The target was a DUF6527 family protein from Marinobacter sp.

Target sequence (residues unprefixed): MSWLKRLFIWFRDLNQRKNSNRPATRNCKIEEPPVVYSCIAVVTTPPKGNQLDRQTVYCVVNRQRMKWSMMSCPCGCGDSITLSLQAIHKPHWSLSQTESLRPTLYPSVWRDVGCFSHFWVRDGRVFWCADTGFPPVRSRF

Starting antibody Fv (heavy chain H: and light chain L:, each numbered sequentially): VH: QVQLVQSGAEVKKPGSSVKVSCKVSGGTFNRFSYNWVRQAPGQGLEWMGRIDLILGSTNYAQKFQGRVTITADESTSTAYMELSSLRSEDTAVYYCARSGLLGTLYIWGQGTMVTVSS VL: DIQMTQSPSSLSASVGDRVTITCQASQDIWHMLNWYQHKPGKAPNLLISDASTLKTGVPSRFSGSGSGTHFTFTISSLQPEDIATYYCQHGYQVDAVTFGQGTKLEIK

Modelled complex:
């Protein structure tokens, strides 16, 4: 059986769930998701992907400039994520820190391999996008 | 509750220097950047520079390059701004304000009036 | 350097009016635009970070929107305590921060 047919069926089923008005028919409490990333660690040497602390977003710096951000994938799959913080790269992200000392990333992260997680990081909290698990069709960032 | 407490008002003569302090109380000092912003009478807010204790860098607005020095003393949790070769147009209220990795100024000091007159 | 242009420079409005202030950046700053309130005799105060995020404790009548180069700040129902000068500021280039020229808001 073709894996493309499996992806198409899964795609169709997710879209039908979206179009069922499931979110619009629920009167759910509005809750902030839990803190996943409690701090930022500034480092000059990139940590090994299998040695990342799960609650830490790393900021890799060189010559006092932010180059990369690294973190464990918030889905729990065990993979590491590496994002460029360099404006000349496409895509690139910004890493900010509020008074809470917790990380915020902009824009969203959509993995193009593995679990295909799609999420925002705001003040250390992970906000999942509805298309998590779908491969990106075209990069929107 | 984090506060940025600035040193008191100063009256200075032209050609002299002023050094304004900004002490952090009630929180962490060395995980932030400290910015200096002034407002001359009848004018808007003007950014002068910052010291970044996260990345270890210091930046100055081009207008003040060569006259301003921004420093920090971690042992006293205090940032400083020194402005040299004072002129009457340097009469202003000087604010410290702190940011994280980017440029949002979350917490501001109460301001320090510096008057430059003969 | 990124230039920030506010409009209008001054504004008079009545209590209960909807007030709108705009800010234009000379280049794309994504959503990295902040709004501050500055009352006479007090320090500036952050109201809105990153175009639309209300600082904790700021009344809900304040709002912001926009991205790229064009941003809007709104007070939905003006109150007497909202008399102040309002400034936009980009947080995009931390080594060359600039403010808009300010908008002085007065009550009729």

Every structure and effect described here was computed rather than measured.

The first mutant carried H:F32L in CDR-H1, where phenylalanine had rested against target E99 and L101. Its predicted binding was far worse than that of the starting design, which remained the working design. No reliable pose emerged, suggesting that leucine could not stand in for the flat aromatic ring.

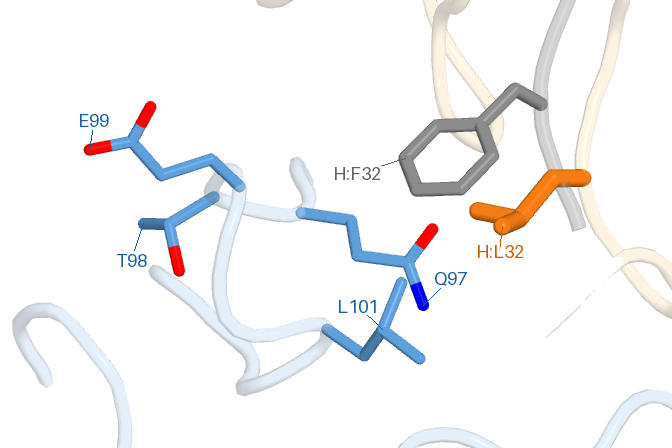
H:F32L with target Q97, T98, E99 and L101; close-ups show the old side chain in gray, the new in orange and target residues in blue. Throughout, dashed lines are the polar contacts of just the one model drawn; the text goes by what most predictions agree on, which may be fewer bonds.

L:M32H replaced a CDR-L1 methionine that only grazed target S94. The mutant was predicted to engage the target more strongly and became the working design. Histidine formed a hydrogen bond to S94, so a polar partner probably suited that strand serine better.

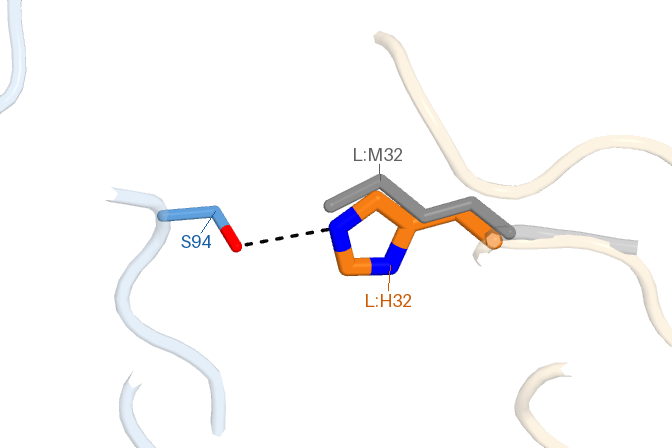
L:M32H with target S94.

H:G56Y+H:L101I changed a CDR-H2 glycine whose backbone hydrogen-bonded to target Q64, and a CDR-H3 leucine lying against target I40, M66, L95 and S96. The pair lowered predicted affinity and was dropped. H:Y56 kept the backbone bond, but neighboring H:S57 lost Q64, while H:I101 exchanged I40 and S96 for Q97. Either tyrosine's bulk or isoleucine's branching could have disturbed the fit.

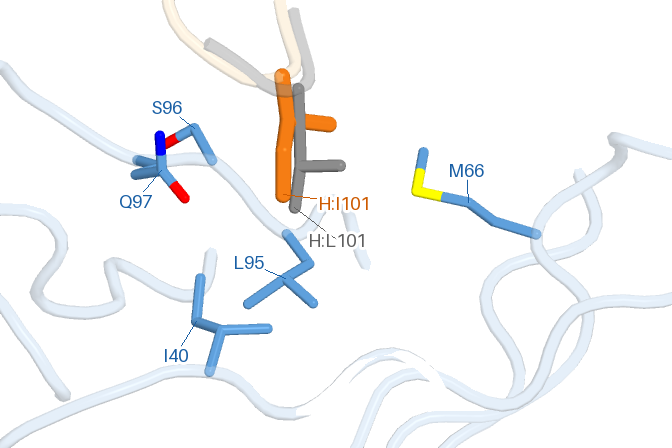
H:L101I with target I40, M66, L95, S96 and Q97.

H:L55R altered a CDR-H2 leucine that touched target M66. The modelled complex was looser than with the working design, so leucine stayed. Arginine still reached M66 and added a hydrogen bond to the Q64 backbone, so the contacts did not explain the loss. Partly burying a charge beside methionine may have been costly.

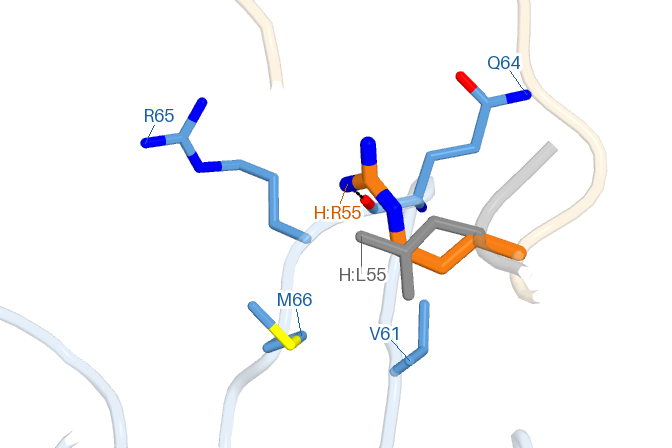
H:L55R with target V61, Q64, R65 and M66.

L:H31N replaced a CDR-L1 histidine lying against target Y106. Affinity was expected to rise, and the substitution joined L:M32H in the working design. Asparagine kept the Y106 contact, and L:H32 now packed against S94 as well as bonding to it. The smaller side chain may have let the loop settle closer.

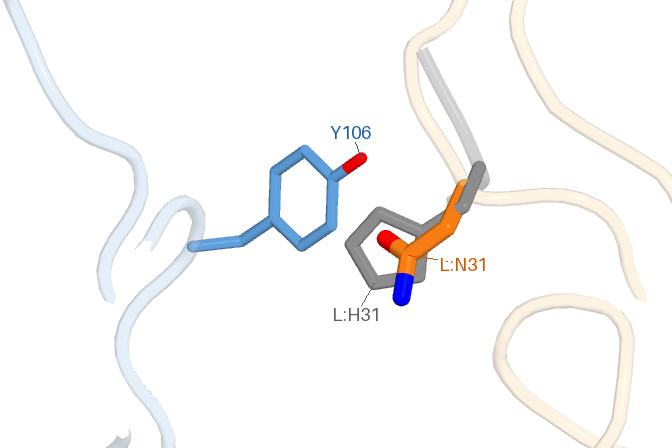
L:H31N with target Y106.

H:G100P changed a CDR-H3 glycine in marginal contact with target Q97. It left the predicted interaction about the same and was not kept. Proline met Q97 and T98, and the H:L101 backbone gained hydrogen bonds to Q97, but the H:R31 backbone lost its own. These changes may have cancelled.

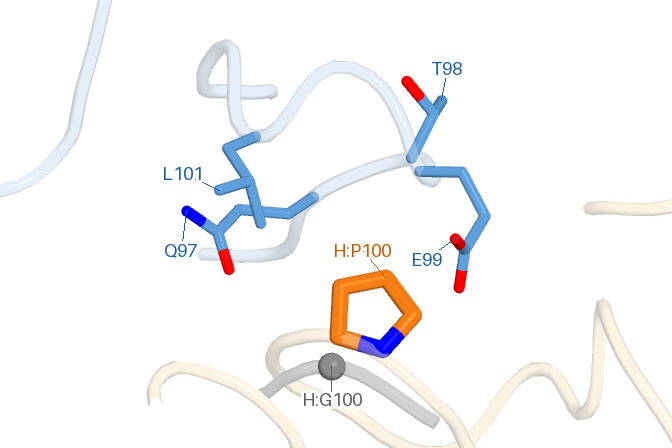
H:G100P with target Q97, T98, E99 and L101.

L:N31K replaced the new asparagine against target Y106. Computed binding was worse than the working design's, and asparagine was retained. Lysine also touched Y106, but L:H32 no longer packed against S94. Together with the histidine result, this suggested a preference for a compact, neutral side chain.

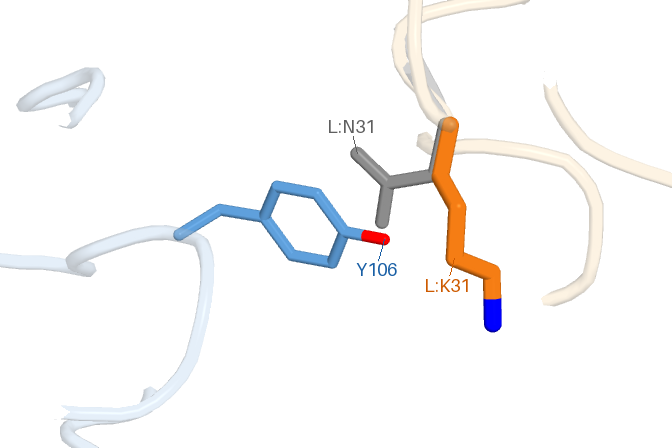
L:N31K with target Y106, the old binder overlaid on the new pose.

H:L101F+L:H32L changed both the leucine against target M66, L95 and S96 and the histidine bonded to target S94. This mutant was predicted to engage the target far less strongly and was discarded. It could not be placed with confidence. Phenylalanine may have crowded the strand, and a leucine side chain cannot hydrogen-bond to serine, but neither substitution was tested alone.

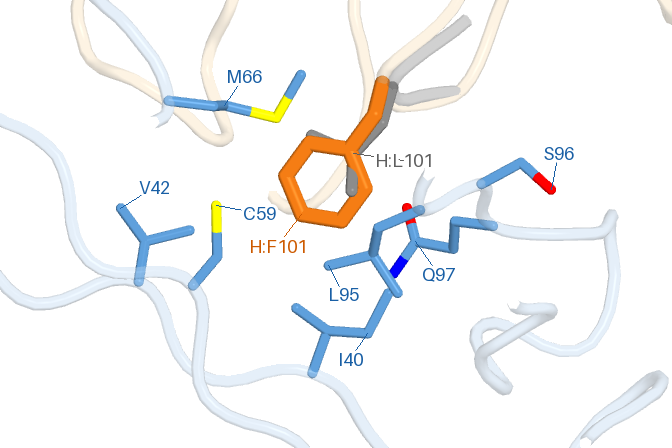
H:L101F with target I40, V42, C59, M66, L95, S96 and Q97.

H:L102G+H:I107L altered CDR-H3 residues that touched target S96 and E99, respectively. The pair kept predicted affinity about level and was not adopted. Both contacts became marginal, while H:L101 gained target I40 and a backbone bond with Q97, and L:H32 moved its packing from S94 to target Y106. The original contacts were perhaps minor, or these adjustments made up for them.

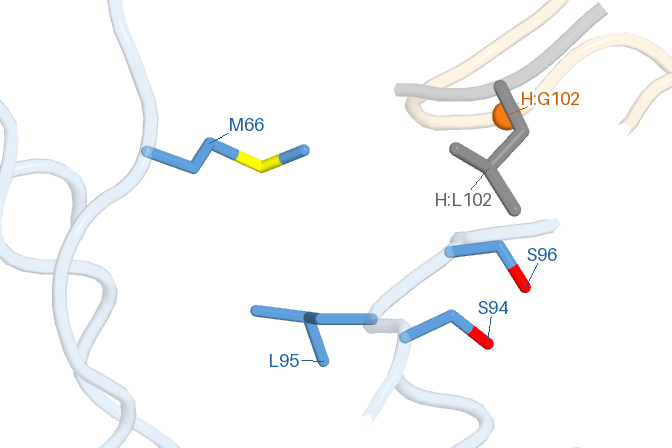
H:L102G with target M66, S94, L95 and S96.

H:F32T removed the CDR-H1 ring that lay against target E99 and L101. The modelled complex was far looser, and the working design stood. Threonine reached only target L101, and the pose shifted. The salt bridge from H:R98 to E99 disappeared, along with the H:R31 backbone bond to Q97 and L:H32 packing against S94. As with leucine here, losing the ring probably removed a support for the wider interface.

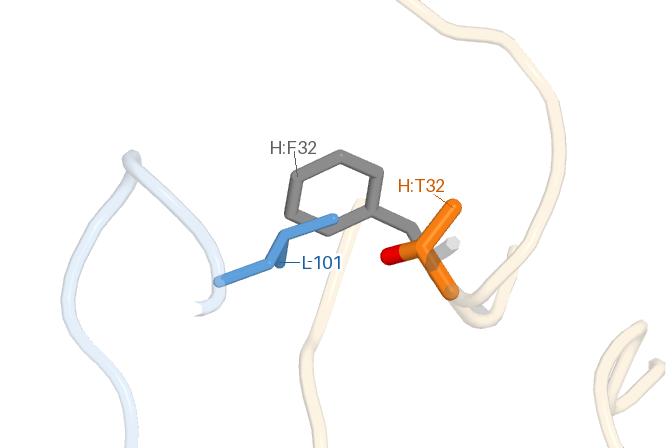
H:F32T with target L101, the old binder overlaid on the new pose.

H:F32Y+L:N31H added a hydroxyl to that same ring and restored histidine against target Y106. The pair greatly weakened the predicted interaction and was rejected. Both positions kept their packing, and tyrosine hydrogen-bonded to the E99 backbone, but H:R31 lost its bond to Q97. Histidine alone had made a smaller difference, so the hydroxyl probably added to the loss.

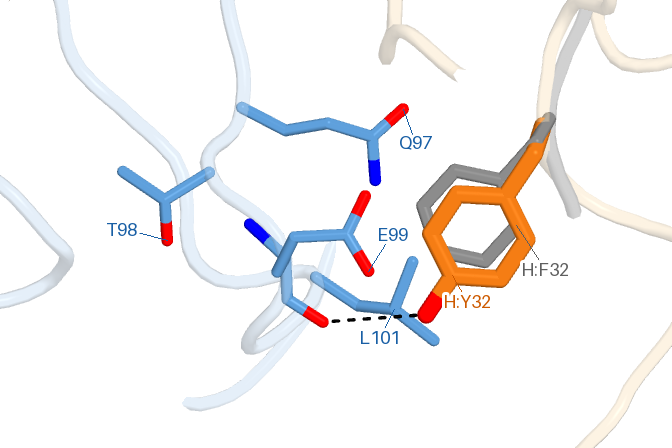
H:F32Y with target Q97, T98, E99 and L101.

L:W30V replaced a CDR-L1 tryptophan spread across target H92, W93, S94, Y106 and P107. Affinity was expected to fall, so the working design was unchanged. Valine touched only Y106 and was probably too small to cover this ring-rich patch.

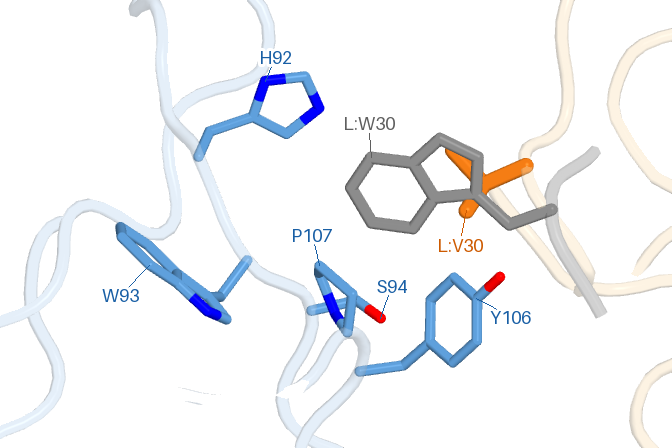
L:W30V with target H92, W93, S94, Y106 and P107.

L:W30F+L:V94Q changed the same tryptophan and a CDR-L3 valine with no consistent target contact. Predicted binding was better, and both substitutions entered the working design. Phenylalanine covered the whole patch, while glutamine lay against target M66 and hydrogen-bonded to the Q64 and M66 backbones. Elsewhere, L:D95 formed a salt bridge with R65, L:Y92 hydrogen-bonded to target H92, and H:L55 reached V42. The added polar contacts plausibly helped, though the two substitutions' shares could not be separated.

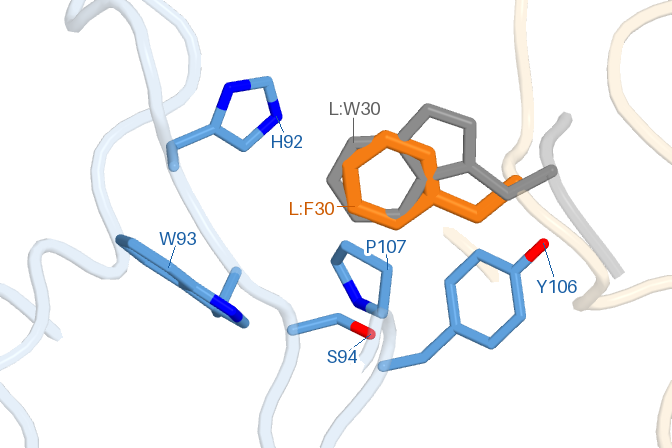
L:W30F with target H92, W93, S94, Y106 and P107.

H:I54Y replaced a CDR-H2 isoleucine that only brushed target V42 and Q97. The mutant was predicted to engage the target about as strongly as the working design and was set aside. Tyrosine packed against I40 and V42, and both it and H:R31 hydrogen-bonded to the I40 backbone. The contacts did not explain the lack of gain.

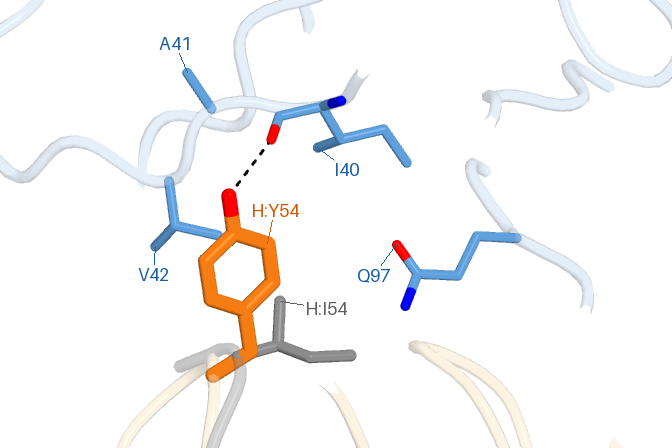
H:I54Y with target I40, A41, V42 and Q97.

H:L101D+L:F30K replaced the leucine against target M66, L95, S96 and Q97 and the phenylalanine on the patch around target W93 and Y106. The pair sharply lowered predicted affinity and was dropped. No dependable pose was found. Burying charges at two sites that had held hydrophobic side chains was a likely cause, although either substitution could have dominated.

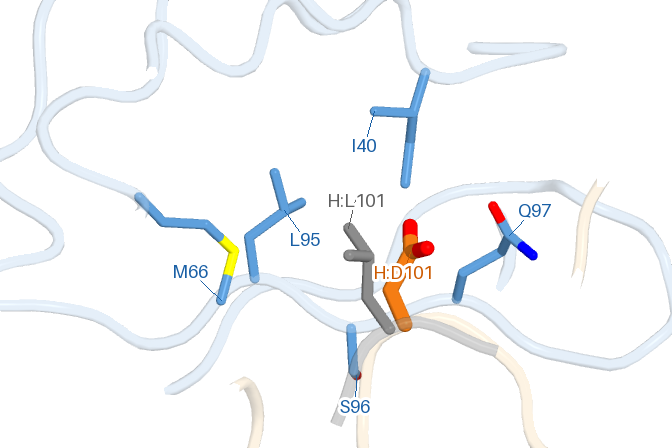
H:L101D with target I40, M66, L95, S96 and Q97, the mutant overlaid on the earlier design's pose.

The best design overall carried L:W30F+L:H31N+L:M32H+L:V94Q with an unchanged heavy chain. It was predicted to bind far better than the start, with a confidently modelled interface.

Final sequence: VH: QVQLVQSGAEVKKPGSSVKVSCKVSGGTFNRFSYNWVRQAPGQGLEWMGRIDLILGSTNYAQKFQGRVTITADESTSTAYMELSSLRSEDTAVYYCARSGLLGTLYIWGQGTMVTVSS VL: DIQMTQSPSSLSASVGDRVTITCQASQDIFNHLNWYQHKPGKAPNLLISDASTLKTGVPSRFSGSGSGTHFTFTISSLQPEDIATYYCQHGYQQDAVTFGQGTKLEIK

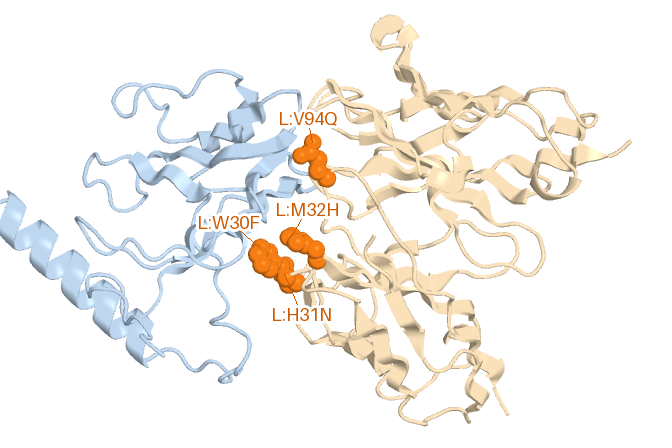
The final complex, with the target in pale blue, the binder in pale orange and side chains that differ from the start as orange spheres.

On the heavy chain, the predictions favored keeping phenylalanine at H:32 against target E99 and L101, beside the H:R98 salt bridge. They also favored leucine at H:55 against V42 and M66, and probably at H:101 against M66 and the L95 to Q97 strand, though that position was only changed in pairs. On the light chain, they favored an aromatic ring at L:30 over the patch around target W93, a compact asparagine at L:31 against target Y106, and a hydrogen-bonding histidine at L:32 facing S94. Glutamine at L:94, reaching the Q64 and M66 backbones, was favored together with L:F30.

The predictions argued against replacing H:F32, shrinking L:30 to a small aliphatic residue, or putting long, positively charged side chains at H:55 or L:31. Charging H:101 and L:30 together was also strongly disfavored. Extra contacts at H:54 or H:100 brought no predicted advantage.